A binder at this site on the sulfur carrier protein ThiS had to contend with mixed chemistry: acidic side chains, which are costly to strip of water, lay among small hydrophobic residues and glycines that offered little besides backbone. A series of antibody Fv variants was ranked against this surface. All structures and binding outcomes were computer predictions based on a modelled interface, and none was measured.

Target sequence: MRVTLNGEPRELPDRASVAEAVSAAGGQPDGRGMAVAVDGEVVPRGRWAAVELGDGQHVEILRAAQGG

Starting Fv: VH: QVQLVQSGAEVKKPGSSVKVSCKASGGTFSEYILHWVRQAPGQGLEWIGRIVVSRDKTNYNQKFKGRATITADKSTSTAYMELSSLRSEDTAVYYCARGRDTRSLTLAYWGQGTLVTVSS VL: QIQLTQSPSSLSASVGDRVTITCSASSSSFASYWYQQKPGKAPKAWIYYTSNLESGVPSRFSGSGSGTDYTLTISSLQPEDFATYYCQQLESYLRTFGGGTKVEIK

Backbone model:
């Protein structure tokens, strides 16, 4: 299936989870310092493995921009 | 470039309904996530809800659930927000808005606003 | 749902002054978002993801913060910065705005 990952088209396996999208983007396995939104809705870190992505969805992976 | 053009000002009686339109140009409308935000005179911004056009999926601020209905018409590239059972406190400028395609949970593109006045 | 308190509600400052606006949330969030609004105009996206400036925003603006407390700072206030500034938080799909801070130039 195809999604948009941080504005770029990306092919992911069918039924890929949010956790798998984070891994594909090079994110840390535990997700520290990261947030994810799917179609503009924040998905809590505890739900990343449980939330499946659909074709054509917009995934936004955010890294903490530390002040300092 | 993305432009959002809204319908004109409206004056309504309490208990009636209003339907504000938001016509989009630029970009691919079927990919839009369109939001509705209102601002009462002299007050701050209040999020009403949104539609994910590609999935026809809506989400609402609980304050407006049951009164607000957001729809989209892909054939005319137009979104609508209907607010029913109007009260005087619903007097506000109503905006449609969209985020950027990349890296935006902020609302980057805004319509010009539609003043809705509710008076007895 | 998140409640936001912006401080101050208004301020008056001179050209060249450093101005700081705060946004405090009732619960922790990952980031804050800021808008500038001038009278009679729609809001403009100004700062996203706490500290990133939107395109065209002058470098005298900055954002910082984490958890429940976020700030917008103008390092050297200019006449064109007269506006109301709103913070925004995101909880799931719900956008919540602060009450706004009106900045006036002396």
């Amino acid at each position: 299936m195809r999604v948009t990952l941080n504005g770029e088209p990306r092919e992911l396996p069918d039924r890929a989870s949010v956790a798998e999208a984070v891994s594909a983007a090079g994110g840390q396995p535990d997700g520290r310092g990261m947030a994810v939104a799917v179609d503009g809705e924040v998905v809590p870190r505890g739900r990343w493995a449980a939330v499946e992505l659909g074709d054509g969805q917009h995934v936004e992976i955010l890294r903490a921009a530390q002040g300092g | 470039q993305v432009q959002l053009v809204q319908s004109g000002a409206e004056v309504k009686k309490p208990g009636s309904s209003v339907k504000v339109s938001c016509k989009a140009s630029g970009g691919t409308f079927s990919e839009y996530i369109l939001h509705w935000v209102r601002q009462a005179p002299g007050q701050g911004l209040e999020w009403i809800g949104r539609i994910v056009v590609s999935r026809d999926k809506t989400n609402y601020n609980q304050k407006f659930k049951g009164r607000a209905t957001i729809t989209a018409d892909k054939s005319t590239s137009t979104a609508y927000m209907e607010l029913s059972s109007l009260r005087s406190e619903d007097t506000a400028v109503y905006y449609c808005a969209r985020g950027r395609d990349t890296r935006s949970l902020t609302l980057a593109y805004w319509g010009q606003g539609t003043l809705v006045t509710v008076s007895s | 749902q998140i409640q936001l308190t912006q401080s101050p509600s208004s301020l008056s400052a001179s050209v060249g002054d450093r101005v700081t606006i705060t946004c405090s949330a009732s619960s922790s969030s990952f980031a804050s978002y800021w808008y500038q609004q001038k009278p009679g105009k729609a809001p403009k996206a100004w700062i996203y993801y706490t500290s990133n400036l939107e395109s065209g925003v002058p470098s005298r603006f900055s954002g910082s913060g984490s958890g429940t407390d976020y700030t917008l700072t103008i390092s050297s206030l200019q006449p064109e910065d007269f506006a109301t500034y709103y913070c925004q938080q995101l909880e799931s799909y719900l956008r919540t705005f602060g009450g706004g801070t009106k900045v006036e130039i002396k």

Binder residues are marked HC (heavy chain) or LC (light chain), and unmarked residues belong to ThiS. Numbering is sequential along each chain and follows no antibody scheme.

In the starting model, HC CDR2 and LC CDR3 gathered around the target loop from D39 to V42. HC CDR3 reached N6, G7, A37, G40 and E60, while LC F30 and LC Y49 lay against the strand carrying L62 and R63. Each trial mutated the current lead, the best design so far, and was compared with it.

Trial 1 combined HC R50K with LC R95W. HC R50 had formed a salt bridge with E41 and a hydrogen bond to the D39 backbone, and LC R95 had bonded to the G40 backbone. Predicted affinity decreased sharply, and the variant could not be placed reliably. Neither lysine nor tryptophan reproduces arginine's spread of hydrogen-bond donors, which may have mattered at this loop.

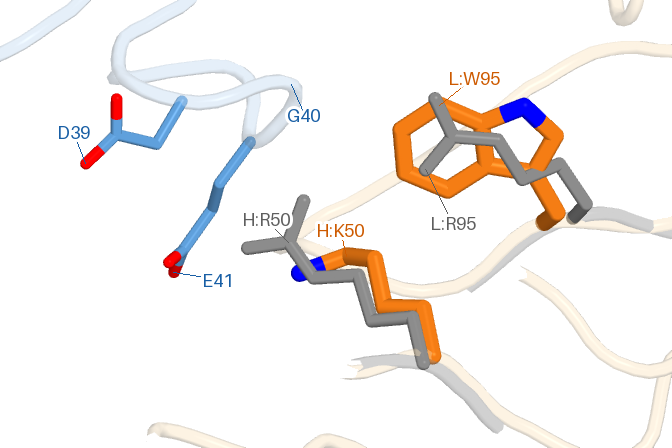
HC R50K and LC R95W laid onto the earlier pose near D39, G40 and E41, with old side chains gray, new ones orange and target residues blue. The close-ups each come from a single predicted structure, whose polar contacts are dashed; the text follows the consensus of the predictions, so the two can differ.

Trial 2 made HC S104E and LC F30W. The serine had a backbone hydrogen bond to E60, and the phenylalanine had covered G33 to A35 and L62 to A64. Predicted affinity increased, and both mutations were carried forward. HC E104 kept the backbone bond, while LC W30 retained G33, M34, A35 and A64 but gave up L62 and R63. These contacts did not explain the gain.

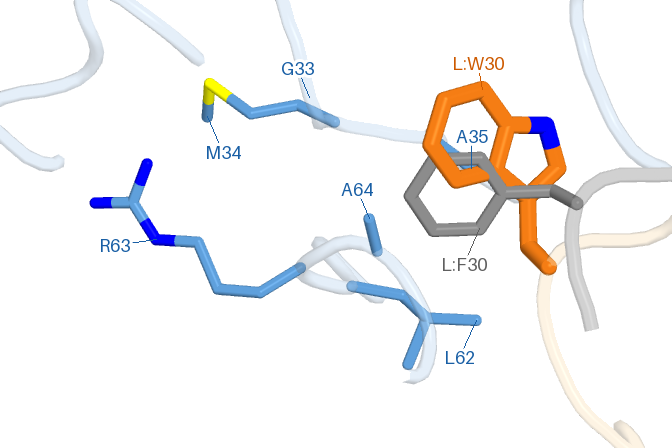
LC F30W with target G33 to A35 and L62 to A64.

Trial 3 introduced LC Y49A and LC S92K. In the current lead, the tyrosine hydrogen-bonded to E60 and rested on L62, while the serine bonded to E41 and, backbone to backbone, to V42. A large decrease in predicted affinity followed, with no dependable binding geometry. Losing the aromatic ring or crowding the target loop with lysine could each have been responsible.

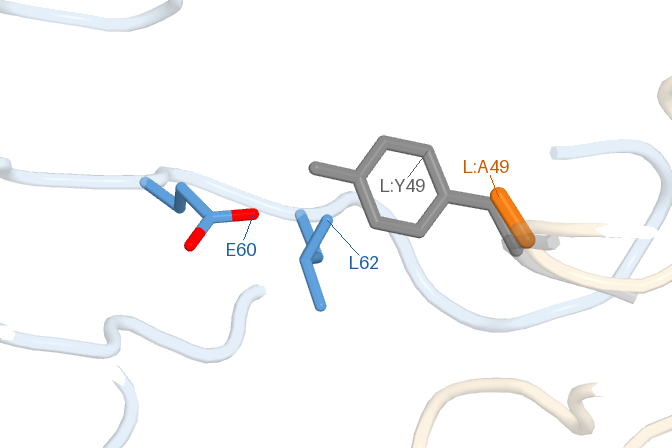
LC Y49A laid onto the earlier pose beside E60 and L62.

In trial 4, HC D101P replaced a residue with a backbone hydrogen bond to H58, and LC Y33H replaced one that grazed L62. The pair increased predicted affinity and entered the current lead. The proline only brushed H58, the histidine had no lasting target contact, and HC L105 lost its contact with E60. Proline may have stiffened the loop or removed an unhelpful charge near an acidic surface, but its effect was not separated from the histidine's.

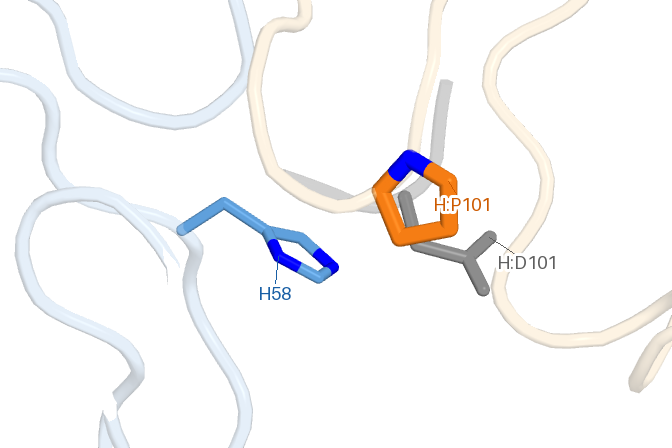
HC D101P beside target H58.

Trial 5 paired HC R55Y with LC Y93K. The arginine had made a salt bridge with D39 and leaned on Q57, and the tyrosine had lain against E41. Predicted affinity decreased steeply, and the model settled on no trustworthy pose. Removing the salt bridge and the ring was a plausible cause, and a new positive charge near E41 evidently did not compensate.

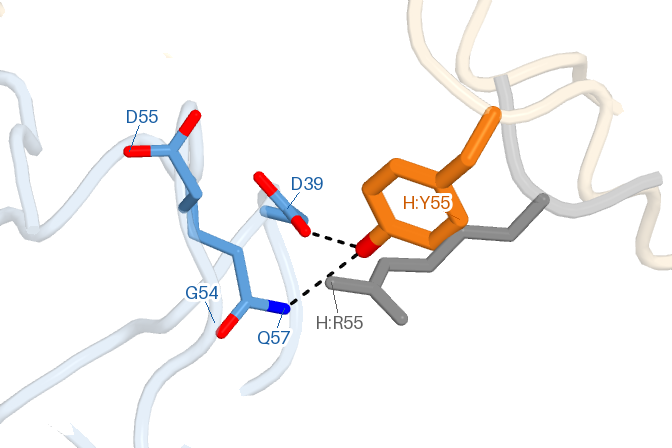
HC R55Y with target D39, G54, D55 and Q57.

Trial 6 tested the reversion HC P101D along with HC E104G. The proline had skimmed H58, and the glutamate had held the backbone bond to E60. The result was a large decrease in predicted affinity. The aspartate found no stable contact, and the glycine merely grazed E60. Exchanging proline away while adding glycine probably loosened the loop, which would fit the loss of that bond.

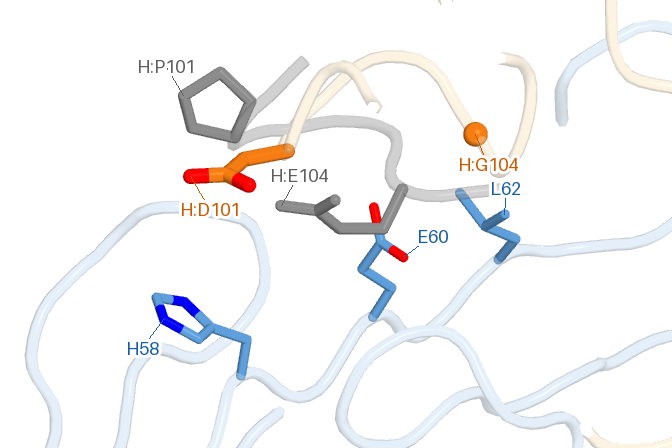
HC E104G and HC P101D near H58, E60 and L62, with the old binder laid onto the new pose.

Trial 7 made HC E31Q, where the glutamate had lightly touched H58, and HC E104R, at the backbone link to E60. Predicted affinity was essentially unchanged, so the current lead stayed. Both new side chains hydrogen-bonded to H58, and the arginine also lay against it while preserving the E60 bond. Tolerance of a charge reversal suggested that the backbone at HC position 104 mattered more than its charge.

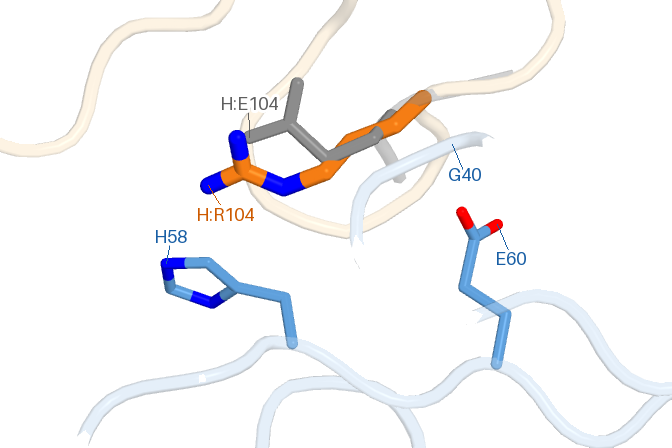
HC E104R with target G40, H58 and E60.

Trial 8 combined the reversion LC W30F with LC S92G. The tryptophan had covered G33 to A35 and A64, and the serine had bonded to E41 and the V42 backbone. An increase in predicted affinity made this the current lead. Phenylalanine regained L62 and R63, while glycine kept the V42 bond without the one to E41. The smaller ring may have fitted better, but the opposite exchange had also been part of a gain in trial 2, so neither ring could be given the credit.

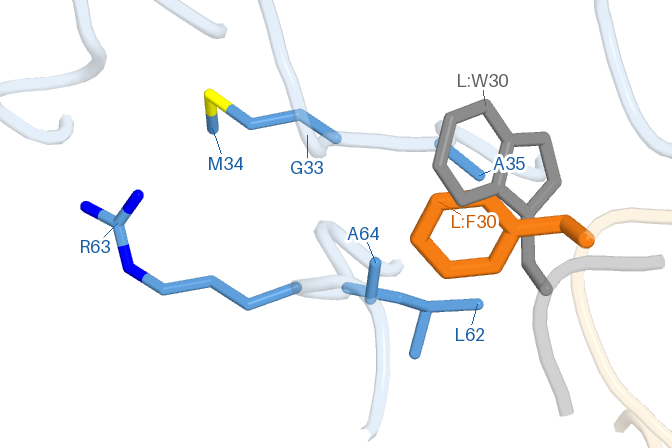
LC W30F against target G33 to A35 and L62 to A64.

Trial 9 introduced HC T102Q and HC R103Q, where threonine had rested on G7 and arginine had just reached E60. Predicted affinity held about level, and neither was kept. Both glutamines made only glancing contacts, and LC F30 traded M34, R63 and A64 for V42. These two HC side chains appeared to contribute little.

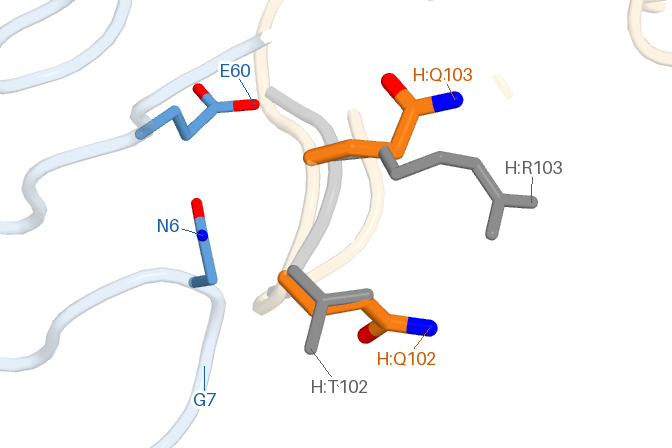
HC T102Q and HC R103Q near N6, G7 and E60.

In trial 10, LC F30I replaced the ring spanning G33 to A35 and L62 to A64, and LC R95W replaced the donor to the G40 backbone. Predicted affinity decreased. Isoleucine reached only A35 and V42, tryptophan scarcely met G40, and LC L90 came away from V42. Both the reduced hydrophobic cover and the missing hydrogen bond probably contributed.

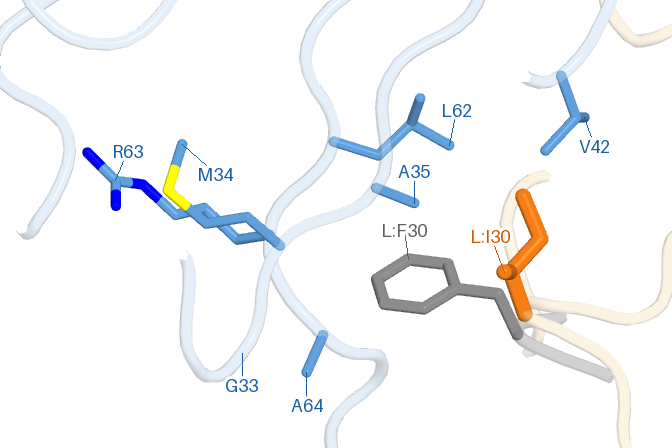
LC F30I with target G33 to A35, V42 and L62 to A64.

Trial 11 made HC R50N and HC L105Y. By then the arginine bonded to the backbones of D39 and G40, and the leucine sat against A37 and G40. Predicted affinity decreased greatly. Asparagine, likely too short to reach the loop, made no persistent contact. Tyrosine spread over A37, V42, E60 and L62 but left G40, and LC F30 lost R63, suggesting that the added bulk disturbed the fit nearby.

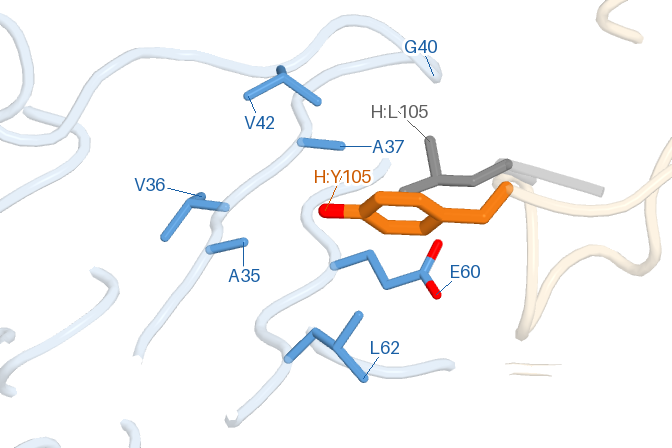
HC L105Y among target A35 to A37, G40, V42, E60 and L62.

Trial 12 paired HC T102S, at the contact with G7, and LC R95Y, at the hydrogen bond to the G40 backbone. This brought a decrease in predicted affinity. Serine only skimmed N6, G7 and E60, and tyrosine did the same at G40, although HC E31 and HC E104 gained hydrogen bonds to H58. Since HC position 102 had tolerated change in trial 9, the lost arginine was the likelier cause.

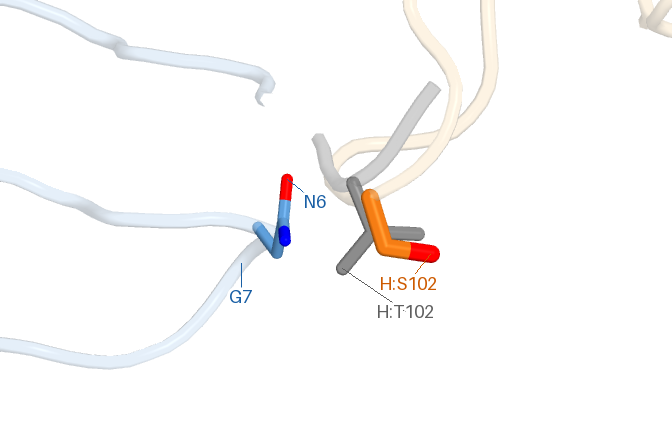
HC T102S beside target N6 and G7.

Trial 13 tested HC L105N and LC Y93N, replacing the leucine on A37 and G40 and the tyrosine on E41. There was a steep decrease in predicted affinity. HC N105 hydrogen-bonded to E60 instead, LC N93 still touched E41, and LC F30 shifted from M34, R63 and A64 toward V42. The new polar bond was probably a poor exchange for nonpolar packing.

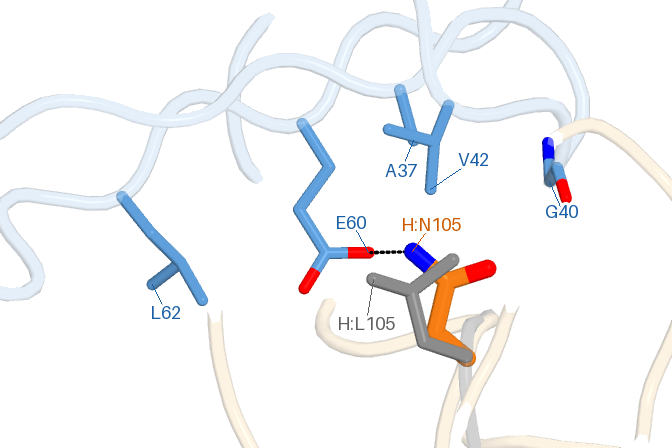
HC L105N with target A37, G40, V42, E60 and L62.

Trial 14 introduced HC R50A and HC R55L. The first arginine had bonded to the D39 and G40 backbones, and the second to the D55 backbone while touching Q57. Predicted affinity decreased by a wide margin. Alanine had no regular contact, leucine lay against G56 and Q57, and a salt bridge from HC K57 to E41 disappeared. Removing donors and positive charge from this acidic region likely outweighed new contacts with H58 elsewhere.

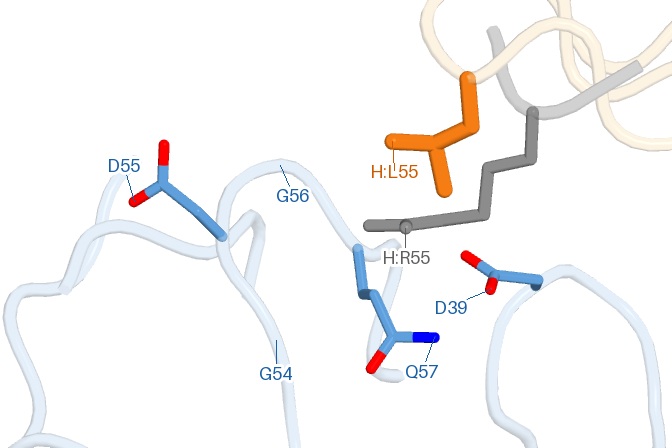
HC R55L near target D39 and G54 to Q57.

Trial 15 combined HC R50K, at the bonds to the D39 and G40 backbones, with HC L105Y, at the contact with A37 and G40. Predicted affinity decreased sharply, and the pose was too uncertain to interpret. Keeping a positive charge at HC position 50 was not enough in this pairing, though either mutation could have caused the loss.

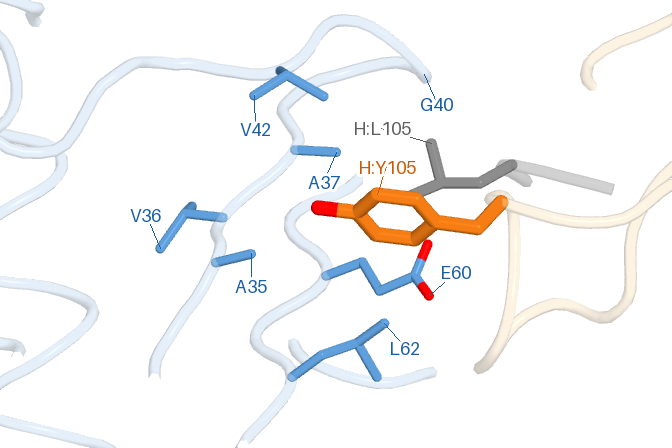
HC L105Y shown with A35 to A37, G40, V42, E60 and L62.

Trial 16 made HC L105F and LC Y49W. The leucine had touched A37 and G40, while the tyrosine had bonded to E60 and covered L62. Together they greatly decreased predicted affinity. Phenylalanine lay on E60 and L62 instead, and tryptophan met A35 and L62 without the E60 bond. The larger side chains seemed unable to occupy their predecessors' places.

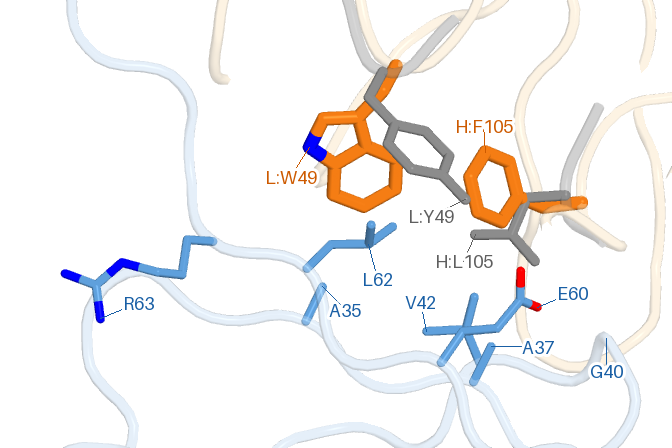
HC L105F and LC Y49W with target A35, A37, G40, V42, E60, L62 and R63.

In trial 17, LC S51D changed a serine that grazed A65, and LC L90K changed a leucine resting on V42. The decrease in predicted affinity was large. Aspartate made no sustained contact. Lysine stayed on V42 and bonded to the G40 backbone, but HC R50 and LC R95 both lost their bonds to G40. It may have displaced the arginines by bringing another positive charge into a crowded space.

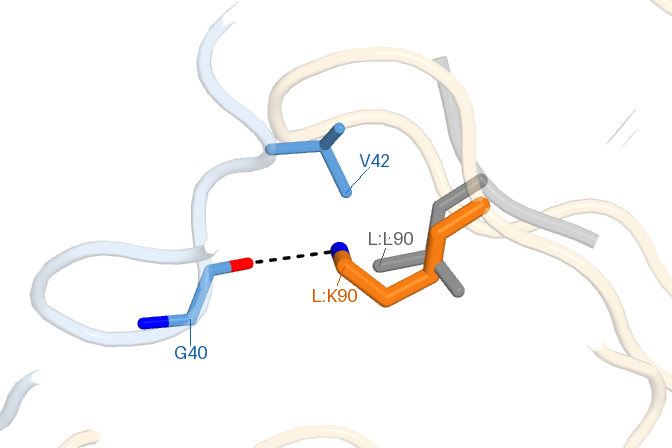
LC L90K beside target G40 and V42.

Trial 18 paired HC L105Y with LC G92W, replacing the leucine against A37 and G40 and the glycine bonded to the V42 backbone. Predicted affinity decreased heavily, and no reliable complex emerged. Two large rings may have overfilled the space around the target loop.

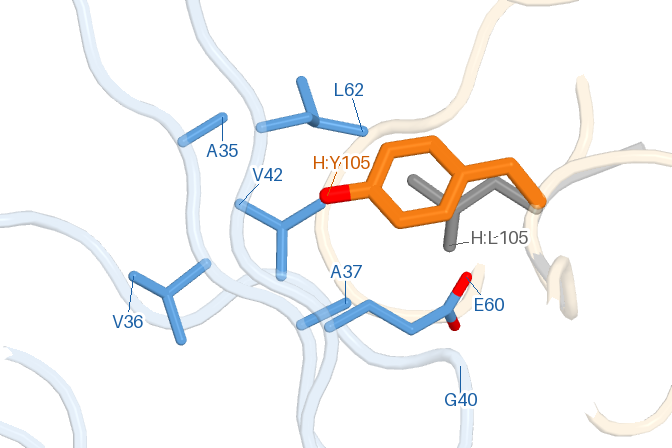
HC L105Y near target A35 to A37, G40, V42, E60 and L62.

The best design overall came from trial 8. It differed from the start by HC D101P, HC S104E, LC Y33H and LC S92G, and had a confidently modelled interface and much higher predicted affinity.

Its sequence: VH: QVQLVQSGAEVKKPGSSVKVSCKASGGTFSEYILHWVRQAPGQGLEWIGRIVVSRDKTNYNQKFKGRATITADKSTSTAYMELSSLRSEDTAVYYCARGRPTRELTLAYWGQGTLVTVSS VL: QIQLTQSPSSLSASVGDRVTITCSASSSSFASHWYQQKPGKAPKAWIYYTSNLESGVPSRFSGSGSGTDYTLTISSLQPEDFATYYCQQLEGYLRTFGGGTKVEIK

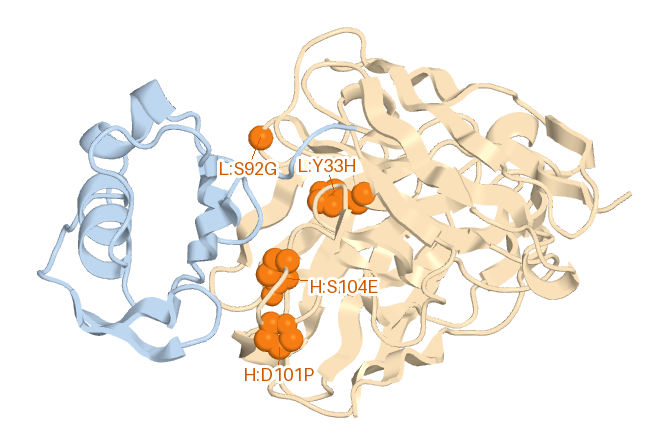
The whole final complex, with ThiS pale blue, the binder pale orange and side chains that differ from the start as orange spheres.

The predictions favored a binder that surrounded the D39 to V42 loop with well-placed hydrogen-bond donors, although the paired mutations left each position's role an inference. HC R50 and LC R95 reached its backbone with long side chains, LC G92 paired with V42 through the main chain, and HC K57 met the charge of E41. HC R55 extended the polar contacts to D55. Packing around the loop came from HC I33, HC V52, LC L90 and LC Y93.

On the strands, the predictions preferred a medium aliphatic residue, HC L105, against A37 and neighboring G40, an aromatic ring at LC position 30, and LC Y49 to bridge E60 and L62. In HC CDR3 they favored a loop with proline at HC position 101 and a backbone bond from HC position 104 to E60, while tolerating other polar side chains at HC positions 102 to 104. They disfavored variants that replaced the arginines at HC 50, HC 55 or LC 95, put an aromatic or polar residue at HC 105, or placed glycine at HC 104, lysine at LC 90 or a large side chain at LC 92. Extra hydrogen bonds to H58 came with no net gain in predicted affinity.